Side-chain swaps in a minibinder against an HTH tetR-type domain-containing protein

The target was an HTH tetR-type domain-containing protein with this sequence: MSSTRIRALEAAIDLIGTEGIRALTHGRVDAAADLPPGSTSNHFRTRAALLSGVIDWIAESERGEGGFPSLPSTEAALTEMLIHVMELESGPRAARTRARYALFLEAVDDEAVTPLRRQRRVFEEWVRSLLGTIAGPDAADRAPMLMAACDGLLLHRITVDPDAPVEASITLAVAVAVHGPAT

The starting minibinder had this sequence: SEQDEIDALTDKLIAENAELVARYATRQQVRDVVAQTRGMGLSDEEIKEVVDFPLNFMEDLYGDLLD

The predicted pose of the binder on its target:
């Protein structure tokens, strides 16, 4: 993506925010962005195209690059999400995590734990779908292994060692799930 | 057609969860899930559950960051 195009879009956003949408013109964007005359029109031929470009840039910035995480679709994104899950569930949410495991271990009544089992099945189906998208059906079949690794780390951190490494462990587990065992 | 049915269900499910889809996903991601789960023989109700779970999971995980 061109540096000039981004400078024009950011200047256009500032112009709208400070002076209103009626101030949005190619010439004013060029001046505000410190760009040569005609620079903005080279990227956005009409005012409608400029406005559409601004709207698209705001949405992109807020969704992915602007600080909002999106659903993972790559090995790296899945790893980053699972690291966050482990840190959150074994840190600020540790009490909730302990309660969840206690309910699974102590419950002998199928009806009492059915909602927890259902939630877990749906989560596993989602992880299976993610791995299938990332690396195909063999990776999808390793979803139970990845889930077990995450559960093991989580349990280890809330019972034995709160400092057990998260990033390295999750990176390894996801890599094995995606690529399969080294031989 | 089957593609029209997939698109119709996709648009319906997005409309029923528009804020979370806009926040965490794309129409294409939702459509891919609909197409895949429909091909597995899941009902529309089951498909909605599979679409909504990841969105609710992301909201629970990251929702405080959006305040």

Every structure and binding outcome described here was computed, not measured.

In the first round, with tryptophan introduced in place of the binder's Leu55, the predicted affinity for the target fell. Leu55, on helix 3, had only grazed the target's Leu71, and the variant could not be placed on the target with confidence. So light a contact did not necessarily mean there was room to spare, and the indole may have been too bulky for the site. The starting design remained the template, the best design so far and the base for the next swap.

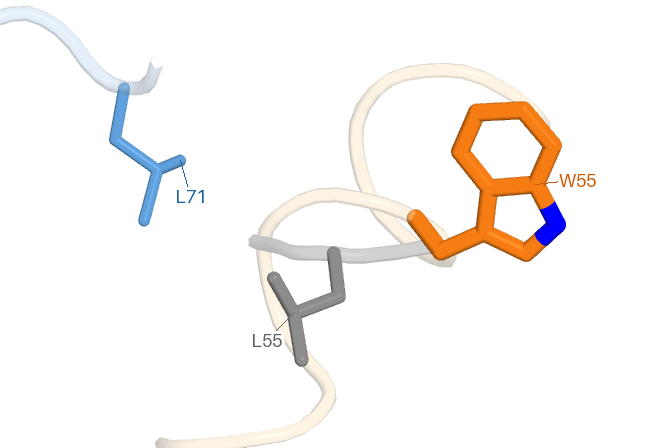
Tryptophan in place of Leu55, overlaid on the template's pose near target Leu71, with the old side chain gray, the new one orange and the target residue blue. In every panel, a dashed line is a polar contact in that particular model; the discussion ignores those that don't recur across predictions.

The second round put asparagine in place of both Gln29 and Gln36 on helix 2, and for predicted binding the pair was beneficial. Gln29 had just brushed the target's Leu71, whereas Asn29 packed against it. Gln36 had scarcely reached the target's Ser129, but Asn36 lay against that serine, hydrogen-bonded to its backbone and side chain, and also bonded to target Thr133. The shorter amide seemed well matched to these small hydroxyl-bearing residues.

The binder shifted as well, bringing its Met40 against target Arg128 and its Leu42 and Val50 against target Glu125, while its Phe57 lost contact with target Phe123. Neither swap could be credited alone, and both went into the new template.

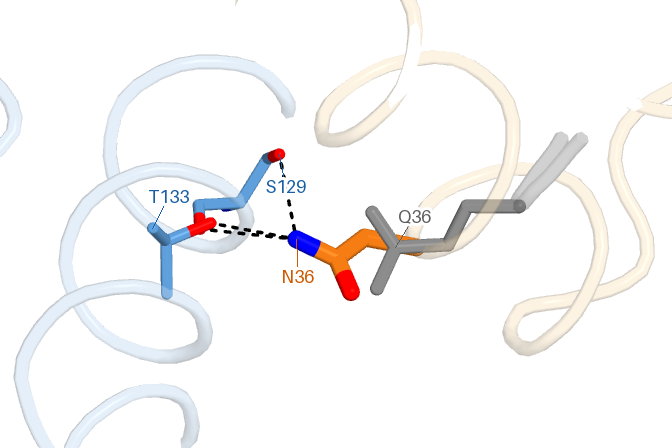
Asparagine in place of Gln36, with target Ser129 and Thr133.

Isoleucine in place of Leu66, in the third round, appeared inconsequential for modelled binding. Both side chains, at the end of helix 3, rested on Phe68 in a target loop, so this hydrophobic contact seemed indifferent to where the side chain branched. The template kept its leucine.

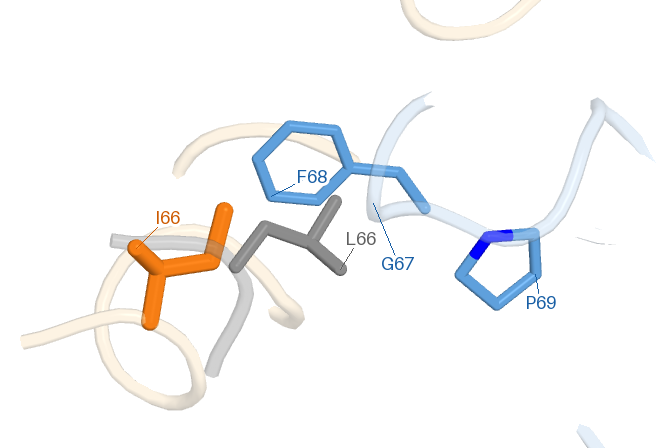
Isoleucine in place of Leu66, with target Gly67, Phe68 and Pro69.

In the fourth round, with threonine in place of Asn36 and tryptophan in place of Leu55, the predicted affinity fell sharply. No reliable pose emerged. Threonine is shorter than asparagine and lacks its amide, so it may have been unable to keep the hydrogen bonds to target Ser129 and Thr133. However, the tryptophan near target Leu71 had already been unfavorable alone, which left threonine's share uncertain. Neither swap was kept.

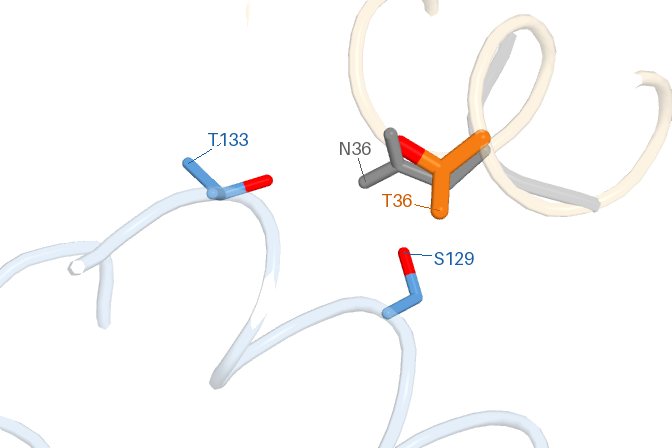
Threonine in place of Asn36, overlaid on the template's pose beside target Ser129 and Thr133.

The fifth round combined leucine in place of Ala22 with alanine in place of Val50, and for computed binding this was harmful. Ala22, on helix 1, had made no consistent contact, while Val50, on helix 3, had leaned on target Glu125 and Trp126. The variant's placement was uncertain. Trimming the valine plausibly removed useful packing, though the larger residue at position 22 could also have disturbed the binder. The template was unchanged.

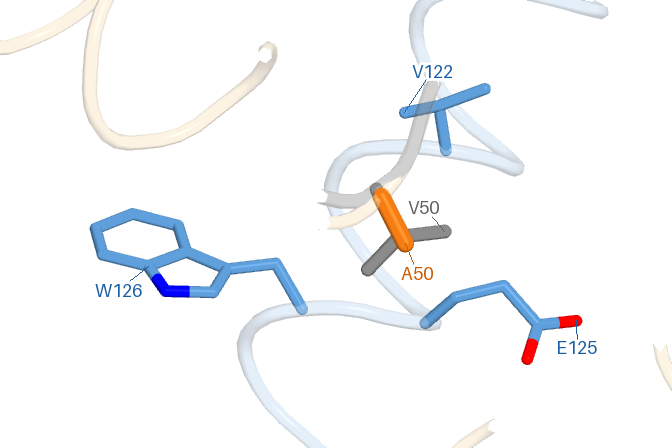
Alanine in place of Val50, overlaid on the template's pose with target Val122, Glu125 and Trp126.

Methionine in place of Arg23, in the sixth round, appeared strongly detrimental to predicted binding. This helix 1 arginine had lain against target Phe68, and without it there was no convincing bound arrangement. Methionine offers a long chain but no flat, charged guanidinium group, which may have mattered against the aromatic ring or within the binder itself. Arg23 stayed.

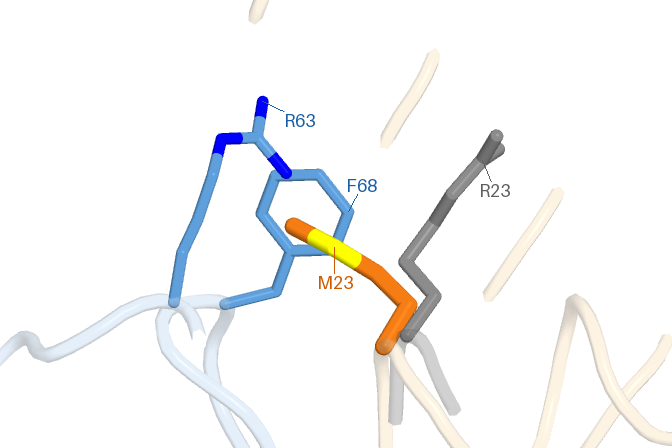
Methionine in place of Arg23, overlaid on the template's pose with target Arg63 and Phe68.

In the seventh round, with isoleucine in place of Val33, the predicted affinity rose. From helix 2, the valine had only skimmed target Trp126 and Ser129, whereas the isoleucine packed against Trp126. One extra carbon apparently closed the gap to an indole that helix 3 already contacted. Ile33 joined the template.

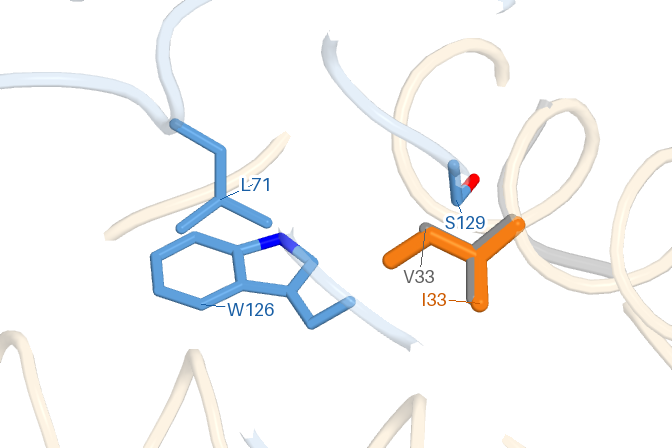
Isoleucine in place of Val33, with target Leu71, Trp126 and Ser129.

The eighth round tried histidine in place of Val50, which for modelled binding was harmful. The histidine kept the contact with target Glu125 but exchanged target Trp126 for Val122, and the binder moved. Although its Met40 picked up target Glu125, its Ile33 came off Trp126, and its Asn36 lost both its packing on Ser129 and its hydrogen bond to that residue's backbone. The larger, more polar ring seemed to have nudged helix 2 out of position. Val50 was retained.

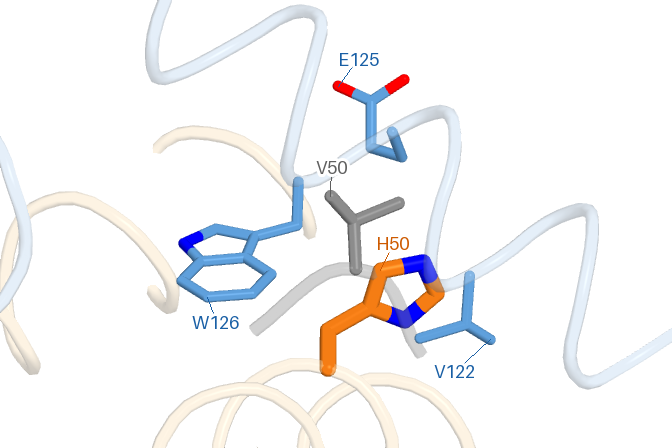
Histidine in place of Val50, with target Val122, Glu125 and Trp126.

Isoleucine in place of Arg23 together with arginine in place of Tyr62, in the ninth round, appeared highly detrimental to computed binding. Arg23 had contacted target Phe68, and Tyr62, on helix 3, had sat against target Pro69 and His84. The variant gave no trustworthy pose. A flexible, charged arginine was probably a poor substitute for the tyrosine ring, but losing Arg23 had been costly before and might have explained much of the drop. Both swaps were discarded.

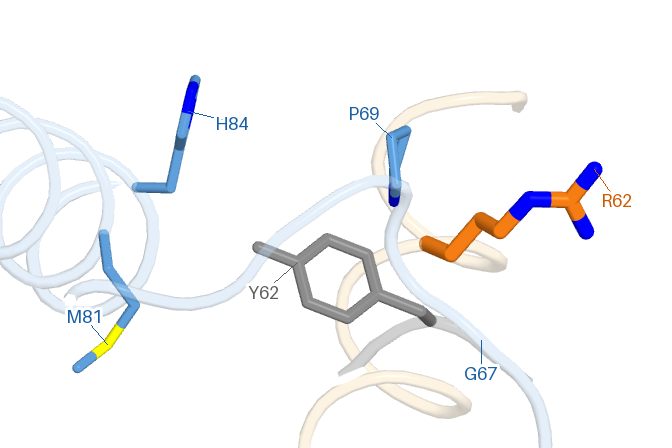
Arginine in place of Tyr62, with target Pro69, Met81 and His84.

In the tenth round, with glutamine in place of Ile33 and glutamate in place of Leu66, the expected affinity dropped steeply. The old side chains had packed against target Trp126 and Phe68 respectively, and the new ones could not be located reliably. Each swap offered a polar group to an aromatic surface that had been meeting hydrocarbon, so either or both could have been responsible. The template stood.

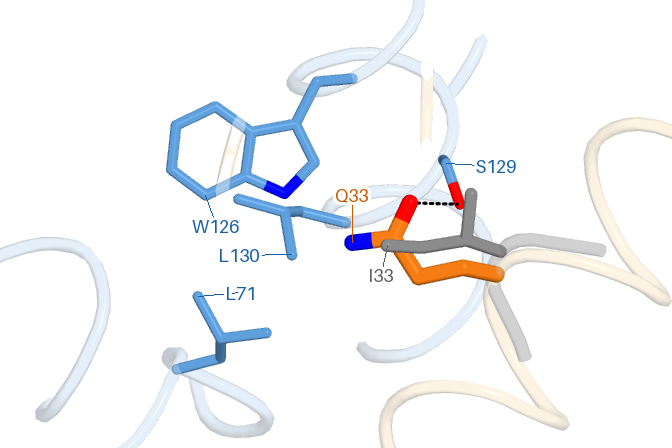
Glutamine in place of Ile33, with target Leu71, Trp126, Ser129 and Leu130.

The eleventh round paired isoleucine in place of Arg23 with glutamate in place of Leu65, and for predicted binding the combination was harmful. Ile23 hardly reached target Phe68, where the arginine had packed. Glu65, on helix 3, did settle against that ring, whereas Leu65 had had no steady partner. The new contact apparently failed to make up for the weakened one, although the glutamate may have carried its own cost. Neither swap went forward.

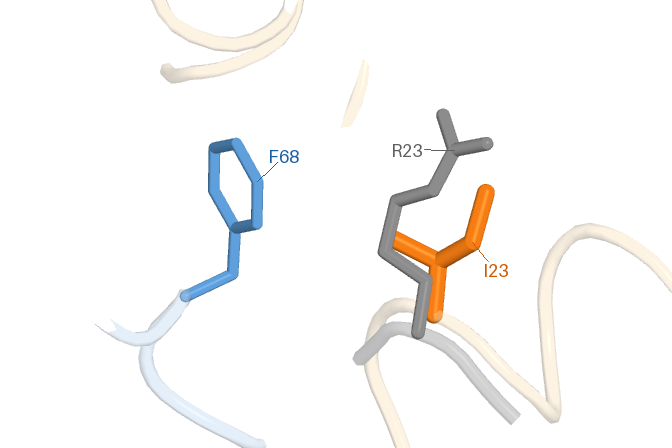
Isoleucine in place of Arg23, with target Phe68.

Alanine in place of Pro54 along with tyrosine in place of Leu66, in the twelfth round, appeared greatly beneficial to modelled binding. Pro54 had touched target Leu71 and Trp126, and Ala54 kept only Trp126. At position 66, the contact moved from target Phe68 to Pro69.

Proline within a helix lacks the amide hydrogen for a normal backbone hydrogen bond, so alanine may have steadied helix 3. Aromatic rings also tend to stack well on proline, which could have favored Tyr66. The two contributions were not separated, and both swaps entered the template.

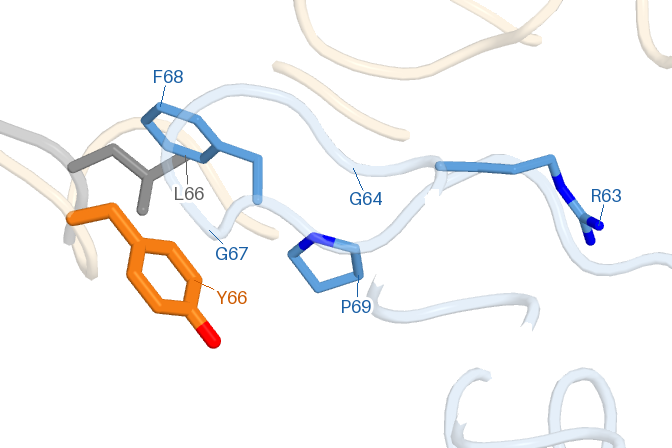
Tyrosine in place of Leu66, with target Arg63, Phe68 and Pro69.

In the thirteenth round, with methionine in place of Ala54, the predicted affinity fell a long way. The methionine kept target Trp126 and reached target Leu71 as well, but the backbone-to-backbone hydrogen bond between the binder's Tyr24 and Leu71 disappeared. The long side chain probably crowded that loop, costing more than its extra packing returned. Ala54 stayed.

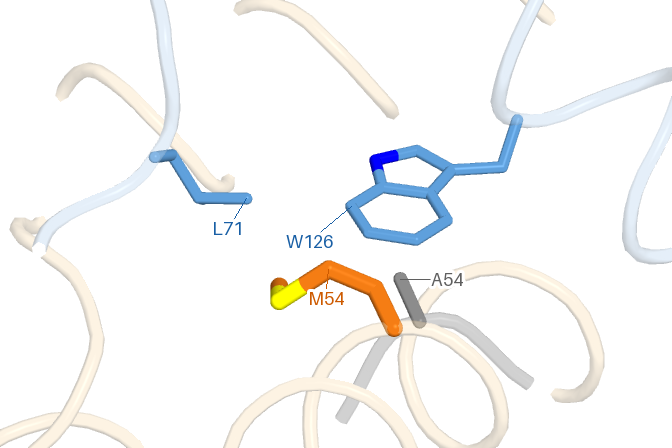
Methionine in place of Ala54, with target Leu71 and Trp126.

The fourteenth round put lysine in place of Arg23 and again methionine in place of Ala54, and for computed binding this was very harmful. Lys23 made only glancing contact with target Gly66, Phe68 and Pro69, suggesting that positive charge alone did not reproduce arginine's packing on Phe68. Met54 again spanned target Leu71 and Trp126, and this time the binder's Met58 lost target Ser70. Since the methionine had caused a large drop by itself, the lysine's effect could not be judged. The template was left as it was.

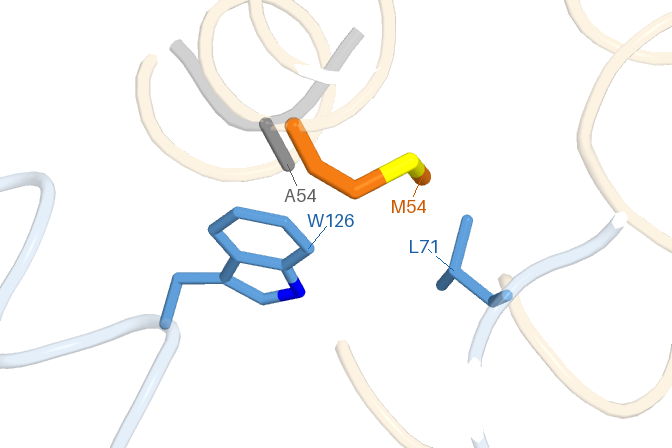
Methionine in place of Ala54 in the double variant, with target Leu71 and Trp126.

Tyrosine in place of Met40 with isoleucine in place of Tyr66, in the fifteenth round, appeared inconsequential for predicted binding. Tyr40, on helix 2, preserved the packing on target Arg128 and Ser129 and added a hydrogen bond to the Arg128 backbone. Ile66 rested on target Phe68 instead of Pro69. A gain may have cancelled a loss, or both swaps may have been neutral. Neither was adopted.

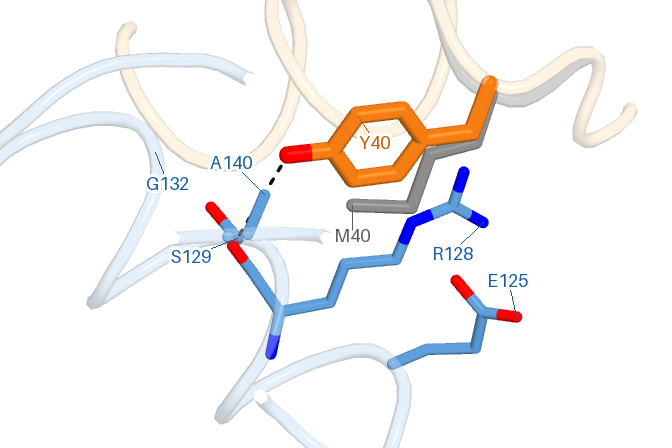
Tyrosine in place of Met40, with target Glu125, Arg128, Ser129 and Gly132.

The best design was therefore the template from the twelfth round, carrying Asn29, Ile33, Asn36, Ala54 and Tyr66. It had a confidently modelled interface and was predicted to bind far better than the start. Its sequence was: SEQDEIDALTDKLIAENAELVARYATRQNVRDIVANTRGMGLSDEEIKEVVDFALNFMEDLYGDLYD

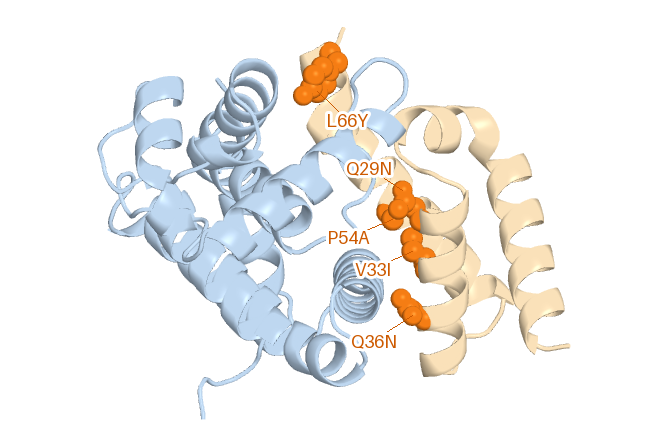
The whole final complex, with the target pale blue, the binder pale orange and the side chains that differ from the start as orange spheres.

Overall, the predictions favored a binder with closely fitted hydrophobic side chains around the target's Trp126, supplied by Ile33, Val50, Phe53, Ala54 and Phe57. The binder's Phe57, Leu61, Tyr62 and Leu65 extended that surface over target Met81, His84 and Val85. Along the target loop, binder Arg23 met Phe68, binder Met58, Tyr62 and Tyr66 covered Pro69, and the binder's Tyr24 backbone and Asn29 engaged Leu71. Polar anchors came from the short amide of binder Asn36 at target Ser129 and Thr133, and from salt bridges joining binder Glu49 to target Arg118 and binder Asp60 to target Arg93 and Arg96. Several of these positions, including both acids and both phenylalanines, were never varied, so the case for them rested on modelled contacts alone.

Among the positions explored, the predictions favored arginine at 23, isoleucine at 33, valine at 50, a small, helix-friendly residue at 54 and the paired asparagines at 29 and 36, while 66 accepted more than one hydrophobic side chain. They disfavored added bulk at 50, 54 and 55, the loss of Arg23, and polar residues at 33 and 66 together. An added contact was not expected to help when it came at the cost of the hydrogen bonds to the target's backbone at Leu71 or Ser129.